# Minibinder mutants against a Chlorobiales hemerythrin-like protein

The target was a hemerythrin-like metal-binding protein from Chlorobiales.

Target sequence: MGFALTPWSSDFENGIIWQDLQHRELVQAVHKLYGAIASKQDDSVIQSIIEFLHDYTKNHFDMEERYMEETHYPELLSHVERHKEFIDMLENFEAERVQSKYMANLSLCYDLNEWTLKHIRTYDRQLAIFLQNERGLAF

Starting binder sequence: SKLKEKYKEIARRLIAIYEKLPPSFPAKKRALRLANIVEFYAENGGLTEKEFEDEKEFLKKQVEKIKKEVAEGKDVGGDVEKEIEILEKIID

Modelled complex:
Amino acid sequence: MGFALTPWSSDFENGIIWQDLQHRELVQAVHKLYGAIASKQDDSVIQSIIEFLHDYTKNHFDMEERYMEETHYPELLSHVERHKEFIDMLENFEAERVQSKYMANLSLCYDLNEWTLKHIRTYDRQLAIFLQNERGLAF
Amino acid sequence: SKLKEKYKEIARRLIAIYEKLPPSFPAKKRALRLANIVEFYAENGGLTEKEFEDEKEFLKKQVEKIKKEVAEGKDVGGDVEKEIEILEKIID
């Protein structure tokens, strides 16, 4: 059987150790959520994974946003909007999960995973390049 | 069961669509993802007519997205469109 979600790989690493570790943890949490829903685990198990994902994501985004503020990152506002999009997706998923059907819930996990990987390789990669150049601009 | 075979046929038709599409079409990835979900559901649930009816609307919406994405691309020939028509009939 083929893999249902796009997996994490080193191709998603952006070169900032804390960011890369946190990105890997986020992707792993989304995959854990998918697996729990797919195997129809108890609601309490699924809920605990959602709570972890919600808290971890907020903490991860807060850390990135602090770096963006401290460095005066030019794309800060648009990047924060992308973070809000993910939080909104996750909150909507949590609110609708009880009412949604099995296949729809699996599809939402696909959407969370695809959003996460796209964000990492686009917006977070741009941030990582900026942060690394910021160090290089120190004369 | 008869319903399990129906899900398996839906998955097979989605794979046929996937195989006929070039990698540049968003529909190719969507068809594969949907086939995987349907196959997993066929093996782990969805064995009553009520459960099939509950999932039918989601399946129809996904097939409409595939159909739109195929229509927006360059000509792929009538084979893909025929497979979509067959799939729509099976879901109904």

All structures and binding effects described here came from computation, not from measurement.

## The contact face of binder helices 2 and 3

Introducing D54K and L59Q gave a decline in predicted binding. In binder helix 3, Asp54 had rested against target Lys101, and Leu59 against target Met103. The mutant could not be placed reliably, so its contacts were unknown. Lysine may have repelled Lys101, and polar glutamine may have suited methionine poorly. The starting design remained the running best.

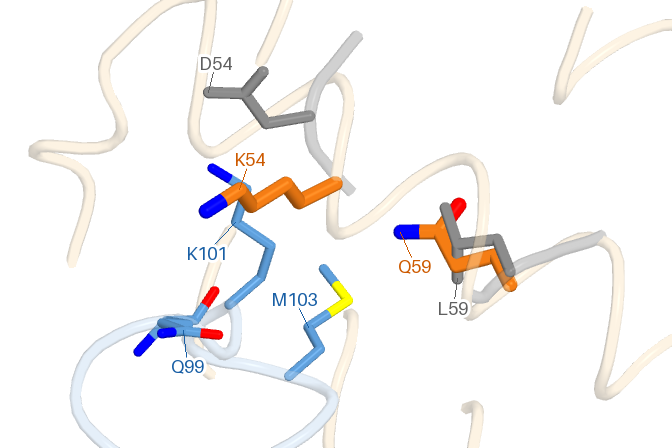
D54K and L59Q laid onto the earlier pose near target Gln99, Lys101 and Met103, with old side chains in gray, new ones in orange and target residues in blue. Only one of the repeated predictions is pictured each time, with dashes for its possible hydrogen bonds; the text counts only contacts that most of the models share.

R33K with I37V seemed to enhance predicted affinity greatly. In binder helix 2, Lys33 kept arginine's salt bridge to target Asp111 and its contact with Tyr110, and also packed against Asp111. Binder Val37 still met target Met103, Leu106 and Ser107 but no longer reached Tyr110. Binder Asn36 picked up that tyrosine, while binder Phe40 gained target Tyr34 and Gly35. The smaller side chains may have let the helix settle more snugly, though neither mutation could be credited alone. Both were carried forward.

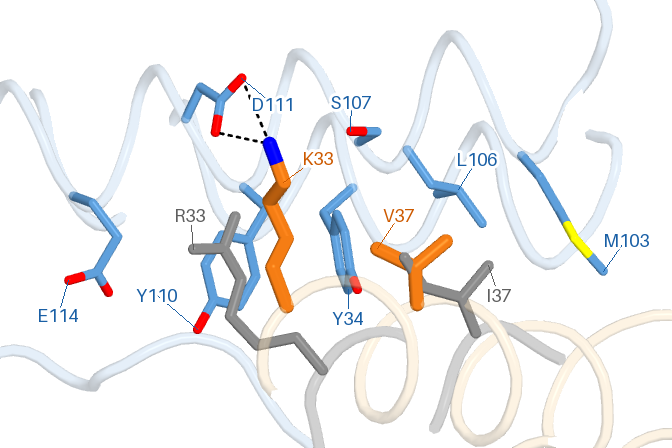
R33K and I37V beside target Met103, Leu106, Ser107, Tyr110 and Asp111.

Predicted affinity for A35L with V37L was severely compromised. Binder Ala35 had only grazed target Phe3, whereas binder Val37 had sat against target Met103, Leu106 and Ser107. No dependable pose emerged. Leucine branches farther from the backbone than valine and may have fitted that site badly, or the bulk at position 35 may have disturbed helix 2. Neither mutation was kept.

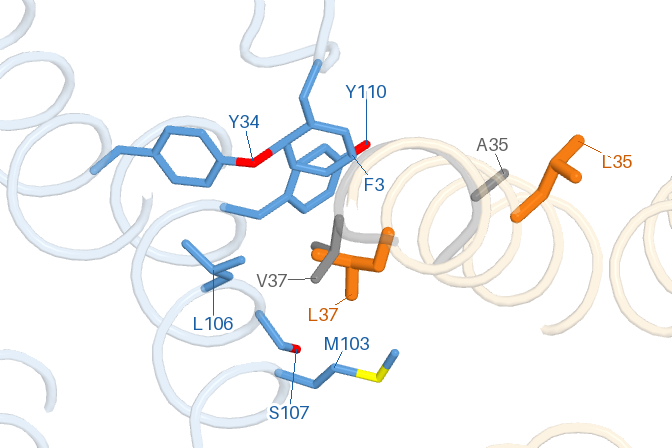
A35L and V37L with target Phe3, Met103, Leu106 and Ser107.

Introducing E55L and F58V into helix 3 lowered predicted binding. Binder Glu55 had hydrogen-bonded to the backbone of target Tyr102 and Met103, which a leucine side chain cannot do, and Leu55 retained only packing with Met103. Binder position 58 exchanged target Ala104 for Gln99 and Ser100 while staying on Met103. The whole pose shifted: binder Lys29 gained a salt bridge to target Glu114, but binder Tyr7 and Val38 left Met103. The original pair probably helped set the binder's position, and the running best was retained.

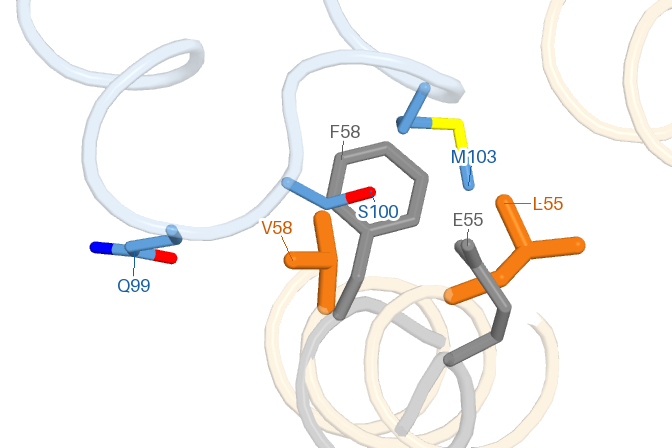
E55L and F58V near target Gln99, Ser100 and Met103, with the old binder laid onto the new pose.

V37I with F40M appeared to enhance computed affinity. The restored binder Ile37 touched the same target residues as valine had. Binder Met40 kept target Ala38 and traded Tyr34 and Gly35 for Leu106, and binder Asn44 also reached Ala38. The gain came although binder Tyr41 lost target Leu106 and binder Glu51 lost its salt bridge to target Lys40. Flexible methionine and the larger isoleucine may together have filled this nonpolar patch better. This mutant became the running best.

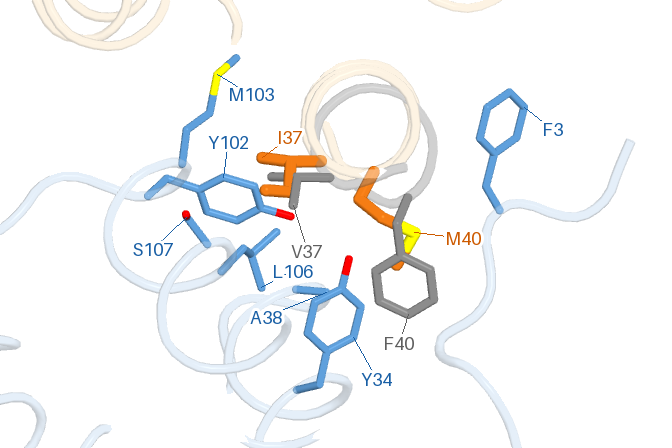
V37I and F40M among target Tyr34, Ala38, Met103, Leu106 and Ser107.

Modelled affinity for E39Q with E55A was badly compromised. Binder Glu39 had leaned on target Phe3, but Gln39 found no lasting partner. Binder Ala55 still touched target Met103 but lost Tyr102 and the backbone hydrogen bonds. The salt bridge from binder Glu51 to target Lys40 returned without making up the difference. The missing hydrogen bonds were a plausible cause, though position 39 could also have contributed. The mutant was dropped.

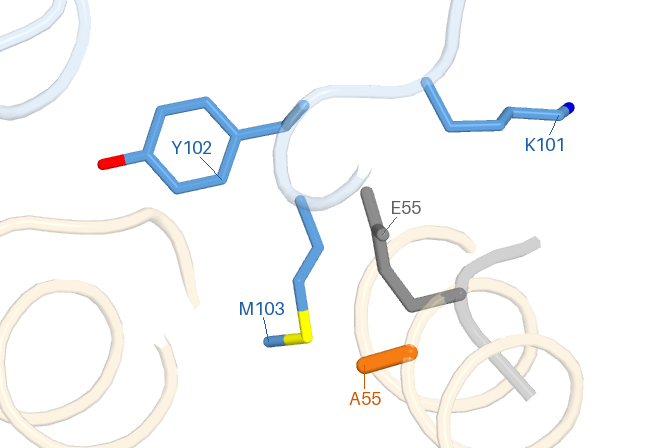
E55A next to target Lys101, Tyr102 and Met103.

Introducing I37A and D54K brought a steep decline in predicted binding. Binder Ala37 reached only target Met103, probably leaving a gap over Leu106 and Ser107. Binder Lys54 stayed against target Lys101, but like charges now stood where a salt bridge had been. Target Ser107 also lost its hydrogen bond from binder Lys33 and its contact with binder Phe58, suggesting a wider loosening. The running best stood.

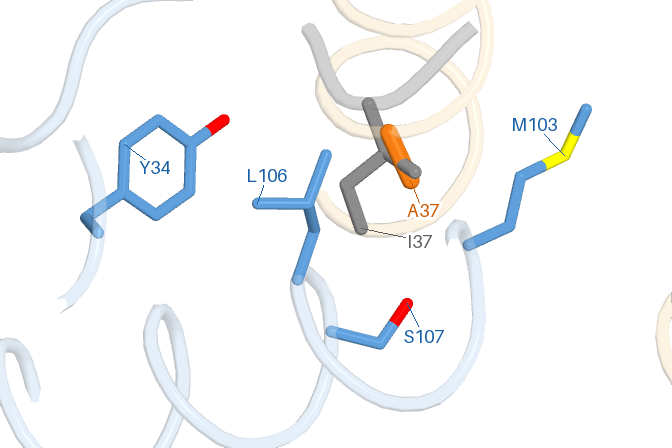
I37A facing target Tyr34, Met103, Leu106 and Ser107.

## Binder helix 2 near target Phe3 and Tyr110

A35M with N36F seemed to diminish predicted affinity sharply. Binder Met35 packed against target Phe3, which alanine had hardly reached. Binder Phe36 kept asparagine's target partners, Phe3 and Tyr110, and added Ala4 and Tyr34, while binder Asn44 lost target Ala38. The contacts did not explain so large a drop, and extra hydrophobic packing was evidently no guarantee of a better prediction. Both mutations were discarded.

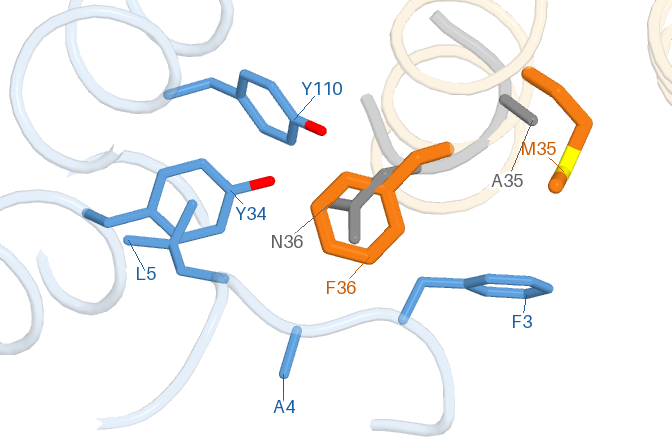
A35M and N36F alongside target Phe3, Ala4, Tyr34 and Tyr110.

For K33L with N36F, computed affinity was heavily compromised. Binder Lys33 had made a hydrogen bond to target Ser107 and a salt bridge to Asp111. Leu33 lost both, keeping target Tyr110 and adding Phe3. Binder Phe36 lay against target Met1 and Phe3, without asparagine's contact to Tyr110. Removing the charge opposite Asp111 was probably costly, but N36F had also featured in the previous decline and may have shared the blame. Neither was carried forward.

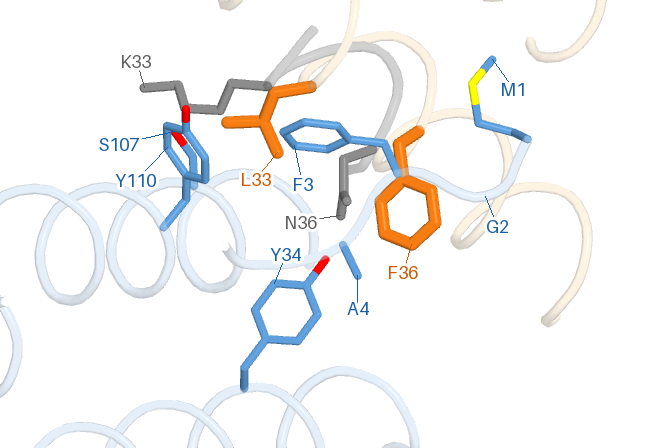
K33L and N36F with target Met1, Phe3, Ser107 and Tyr110.

## Around target Tyr102 and Met103

Introducing I37Q and L59V reduced predicted binding. Binder Gln37 still met target Met103, Leu106 and Ser107, and binder Val59 still met Met103. Elsewhere, binder Met40 gained target Tyr102 and binder Asn36 lost target Tyr110. With partners so similar, the cost may have come from placing an amide among nonpolar groups, or from looser packing by the shorter valine. The running best was unchanged.

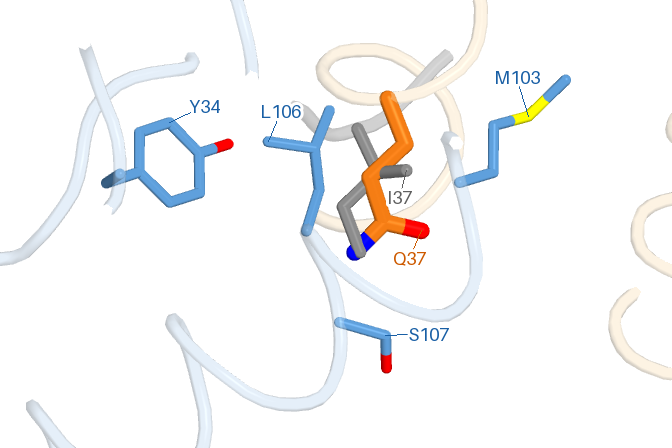
I37Q opposite target Tyr34, Met103, Leu106 and Ser107.

E55K with F58Y appeared to diminish modelled affinity greatly, and the mutant had no trustworthy pose. Binder Glu55 had bonded to the backbone of target Tyr102 and Met103, while binder Phe58 had covered target Met103, Ala104 and Ser107. A carboxylate can accept hydrogen bonds from backbone NH groups, whereas lysine's charged amine cannot. Tyrosine's added hydroxyl may also have been hard to accommodate. The pair was set aside.

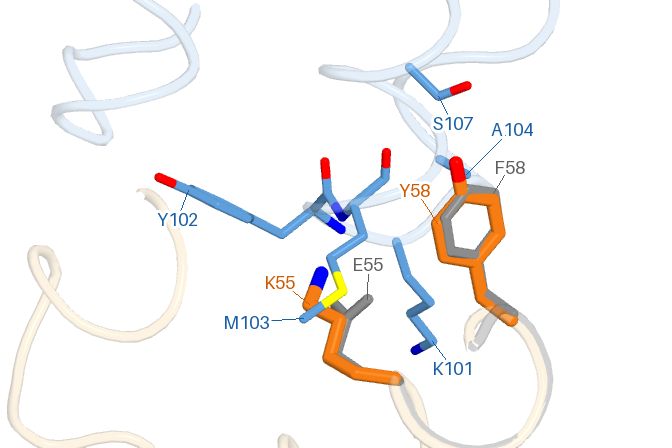
E55K and F58Y laid onto the earlier pose by target Lys101, Tyr102, Met103, Ala104 and Ser107.

Predicted affinity for Y7L with Y41L was improved. In binder helix 1, Tyr7 had lacked a stable target contact in the running best, and Leu7 just brushed target Met103. In helix 2, binder Leu41 kept target Tyr102 and Met103 and added Leu106. Binder Asn36 gained target Ala4, while target Lys40 gained a hydrogen bond from the binder's Gly46 backbone and a salt bridge with binder Glu51. The smaller leucines may have allowed closer seating, although their effects were not separated. This mutant became the running best.

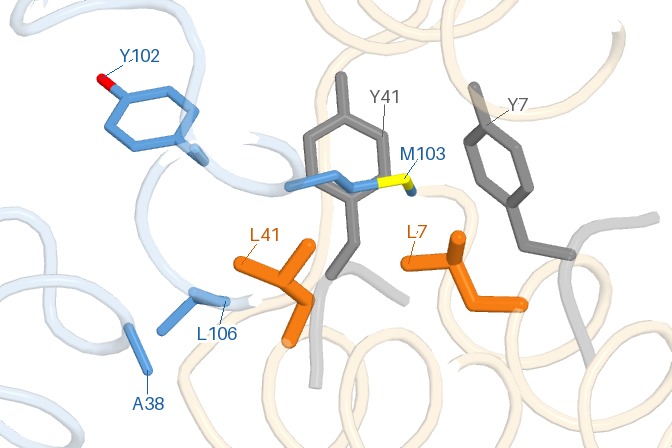
Y7L and Y41L near target Ala38, Tyr102, Met103 and Leu106.

Introducing E55Y and L59V produced a large fall in predicted binding. Binder Glu55 and Leu59 had both touched target Met103, with the glutamate also bonding to the backbone there and at Tyr102. The mutant could not be positioned with confidence. A bulky ring probably could not stand in for the carboxylate, and valine may have thinned the packing nearby. Neither mutation was retained.

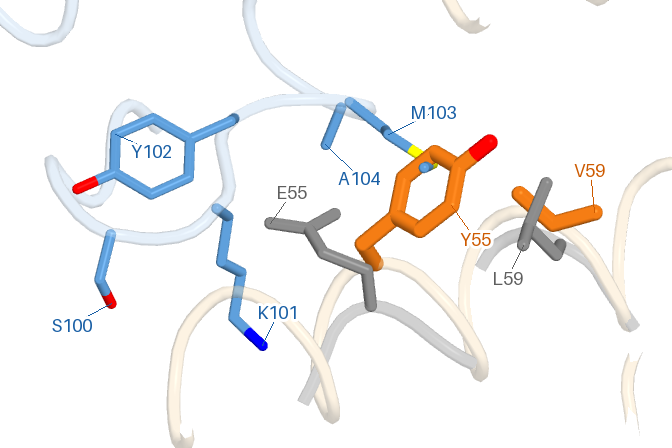
E55Y and L59V superimposed on the earlier pose near target Lys101, Tyr102, Met103 and Ala104.

E55D with F58Q seemed to weaken computed affinity severely. Binder Asp55 preserved the hydrogen bonds to the target backbone but stopped packing against target Tyr102. Binder Gln58 held none of phenylalanine's contacts with target Met103, Ala104 and Ser107. Binder Leu47 gained Tyr102 and binder Val38 lost Met103. The hydrogen bonds alone therefore looked insufficient, and the aromatic ring, glutamate's longer reach or both probably mattered. The running best stayed.

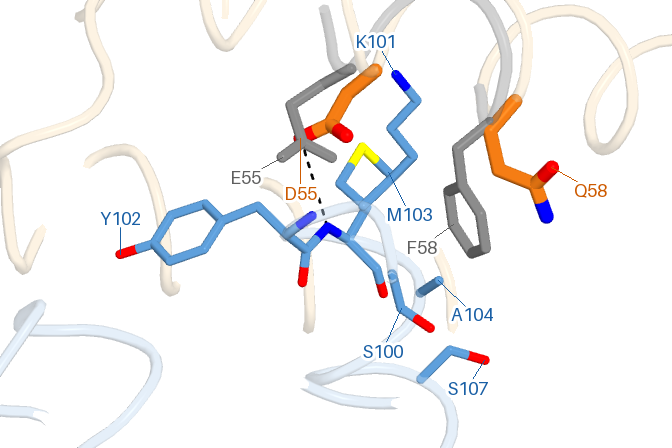
E55D and F58Q beside target Tyr102, Met103, Ala104 and Ser107.

## The rim near target Lys40

Predicted affinity for E43D with E51Q was essentially unaltered. Binder Glu43 had skimmed target Gly2, and Asp43 instead lay against target Met1. Binder Gln51 lost the salt bridge to target Lys40 and only grazed that residue and Tyr102. The backbone of binder Asn44 gained a hydrogen bond to Lys40, which may have compensated, or the salt bridge may have been worth little. The mutations were not adopted.

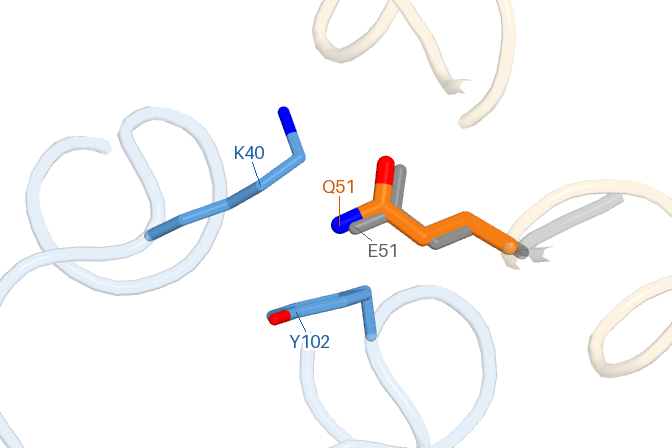
E51Q with target Lys40 and Tyr102.

## The target helix from Met103 to Ser107

Introducing I37A and F58N caused a sharp decline in modelled binding. Binder Ile37 and Phe58 had converged on target Met103 and Ser107 from different helices, also covering Leu106 and Ala104 respectively. No reliable bound arrangement was found. A very small side chain and a polar one probably removed too much of this hydrophobic surface. The mutant was not kept.

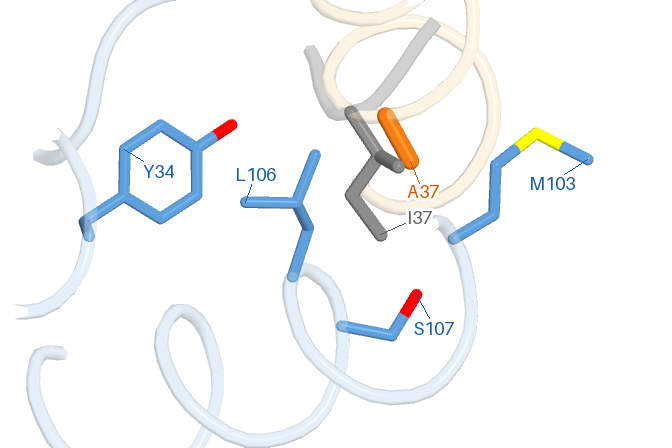
I37A shown with target Tyr34, Met103, Leu106 and Ser107.

## The whole interface

The overall best design carried Y7L, R33K, F40M and Y41L, with position 37 back at isoleucine. It was predicted to bind far better than the start, and its interface was modelled with confidence.

Final binder sequence: SKLKEKLKEIARRLIAIYEKLPPSFPAKKRALKLANIVEMLAENGGLTEKEFEDEKEFLKKQVEKIKKEVAEGKDVGGDVEKEIEILEKIID

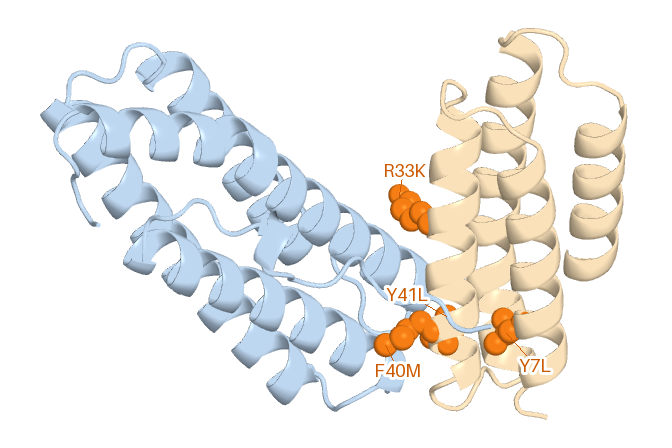
The final complex, with the target in pale blue, the binder in pale orange and the side chains from Y7L, R33K, F40M and Y41L as orange spheres.

Because mutations came in pairs, the preferences at single positions remained inferences. The predictions favored a hydrophobic cluster around target Met103, built from binder Ile37, Val38, Leu41, Phe58 and Leu59, with binder Met40 covering target Tyr34 and Ala38. Position 37 suited beta-branched isoleucine or valine, and position 58 suited phenylalanine. At positions 40 and 41, methionine and leucine accompanied gains over aromatic rings.

Around that cluster, the predictions favored specific polar partners: binder Glu55 for the backbone of target Tyr102 and Met103, binder Lys33 for target Ser107 and Asp111, and binder Asn36, which in the final model hydrogen-bonded to the backbone of target Phe3 and Ala4. Binder Asp54 was preferred to lysine near target Lys101, whereas the salt bridge from binder Glu51 appeared dispensable.

The predictions disfavored mutants that replaced binder Glu55 or Phe58, put alanine, leucine or glutamine at position 37, or made position 59 smaller or polar. They also disfavored those with leucine in place of the charge at position 33, or with hydrophobic bulk at positions 35 and 36, even where it added contacts.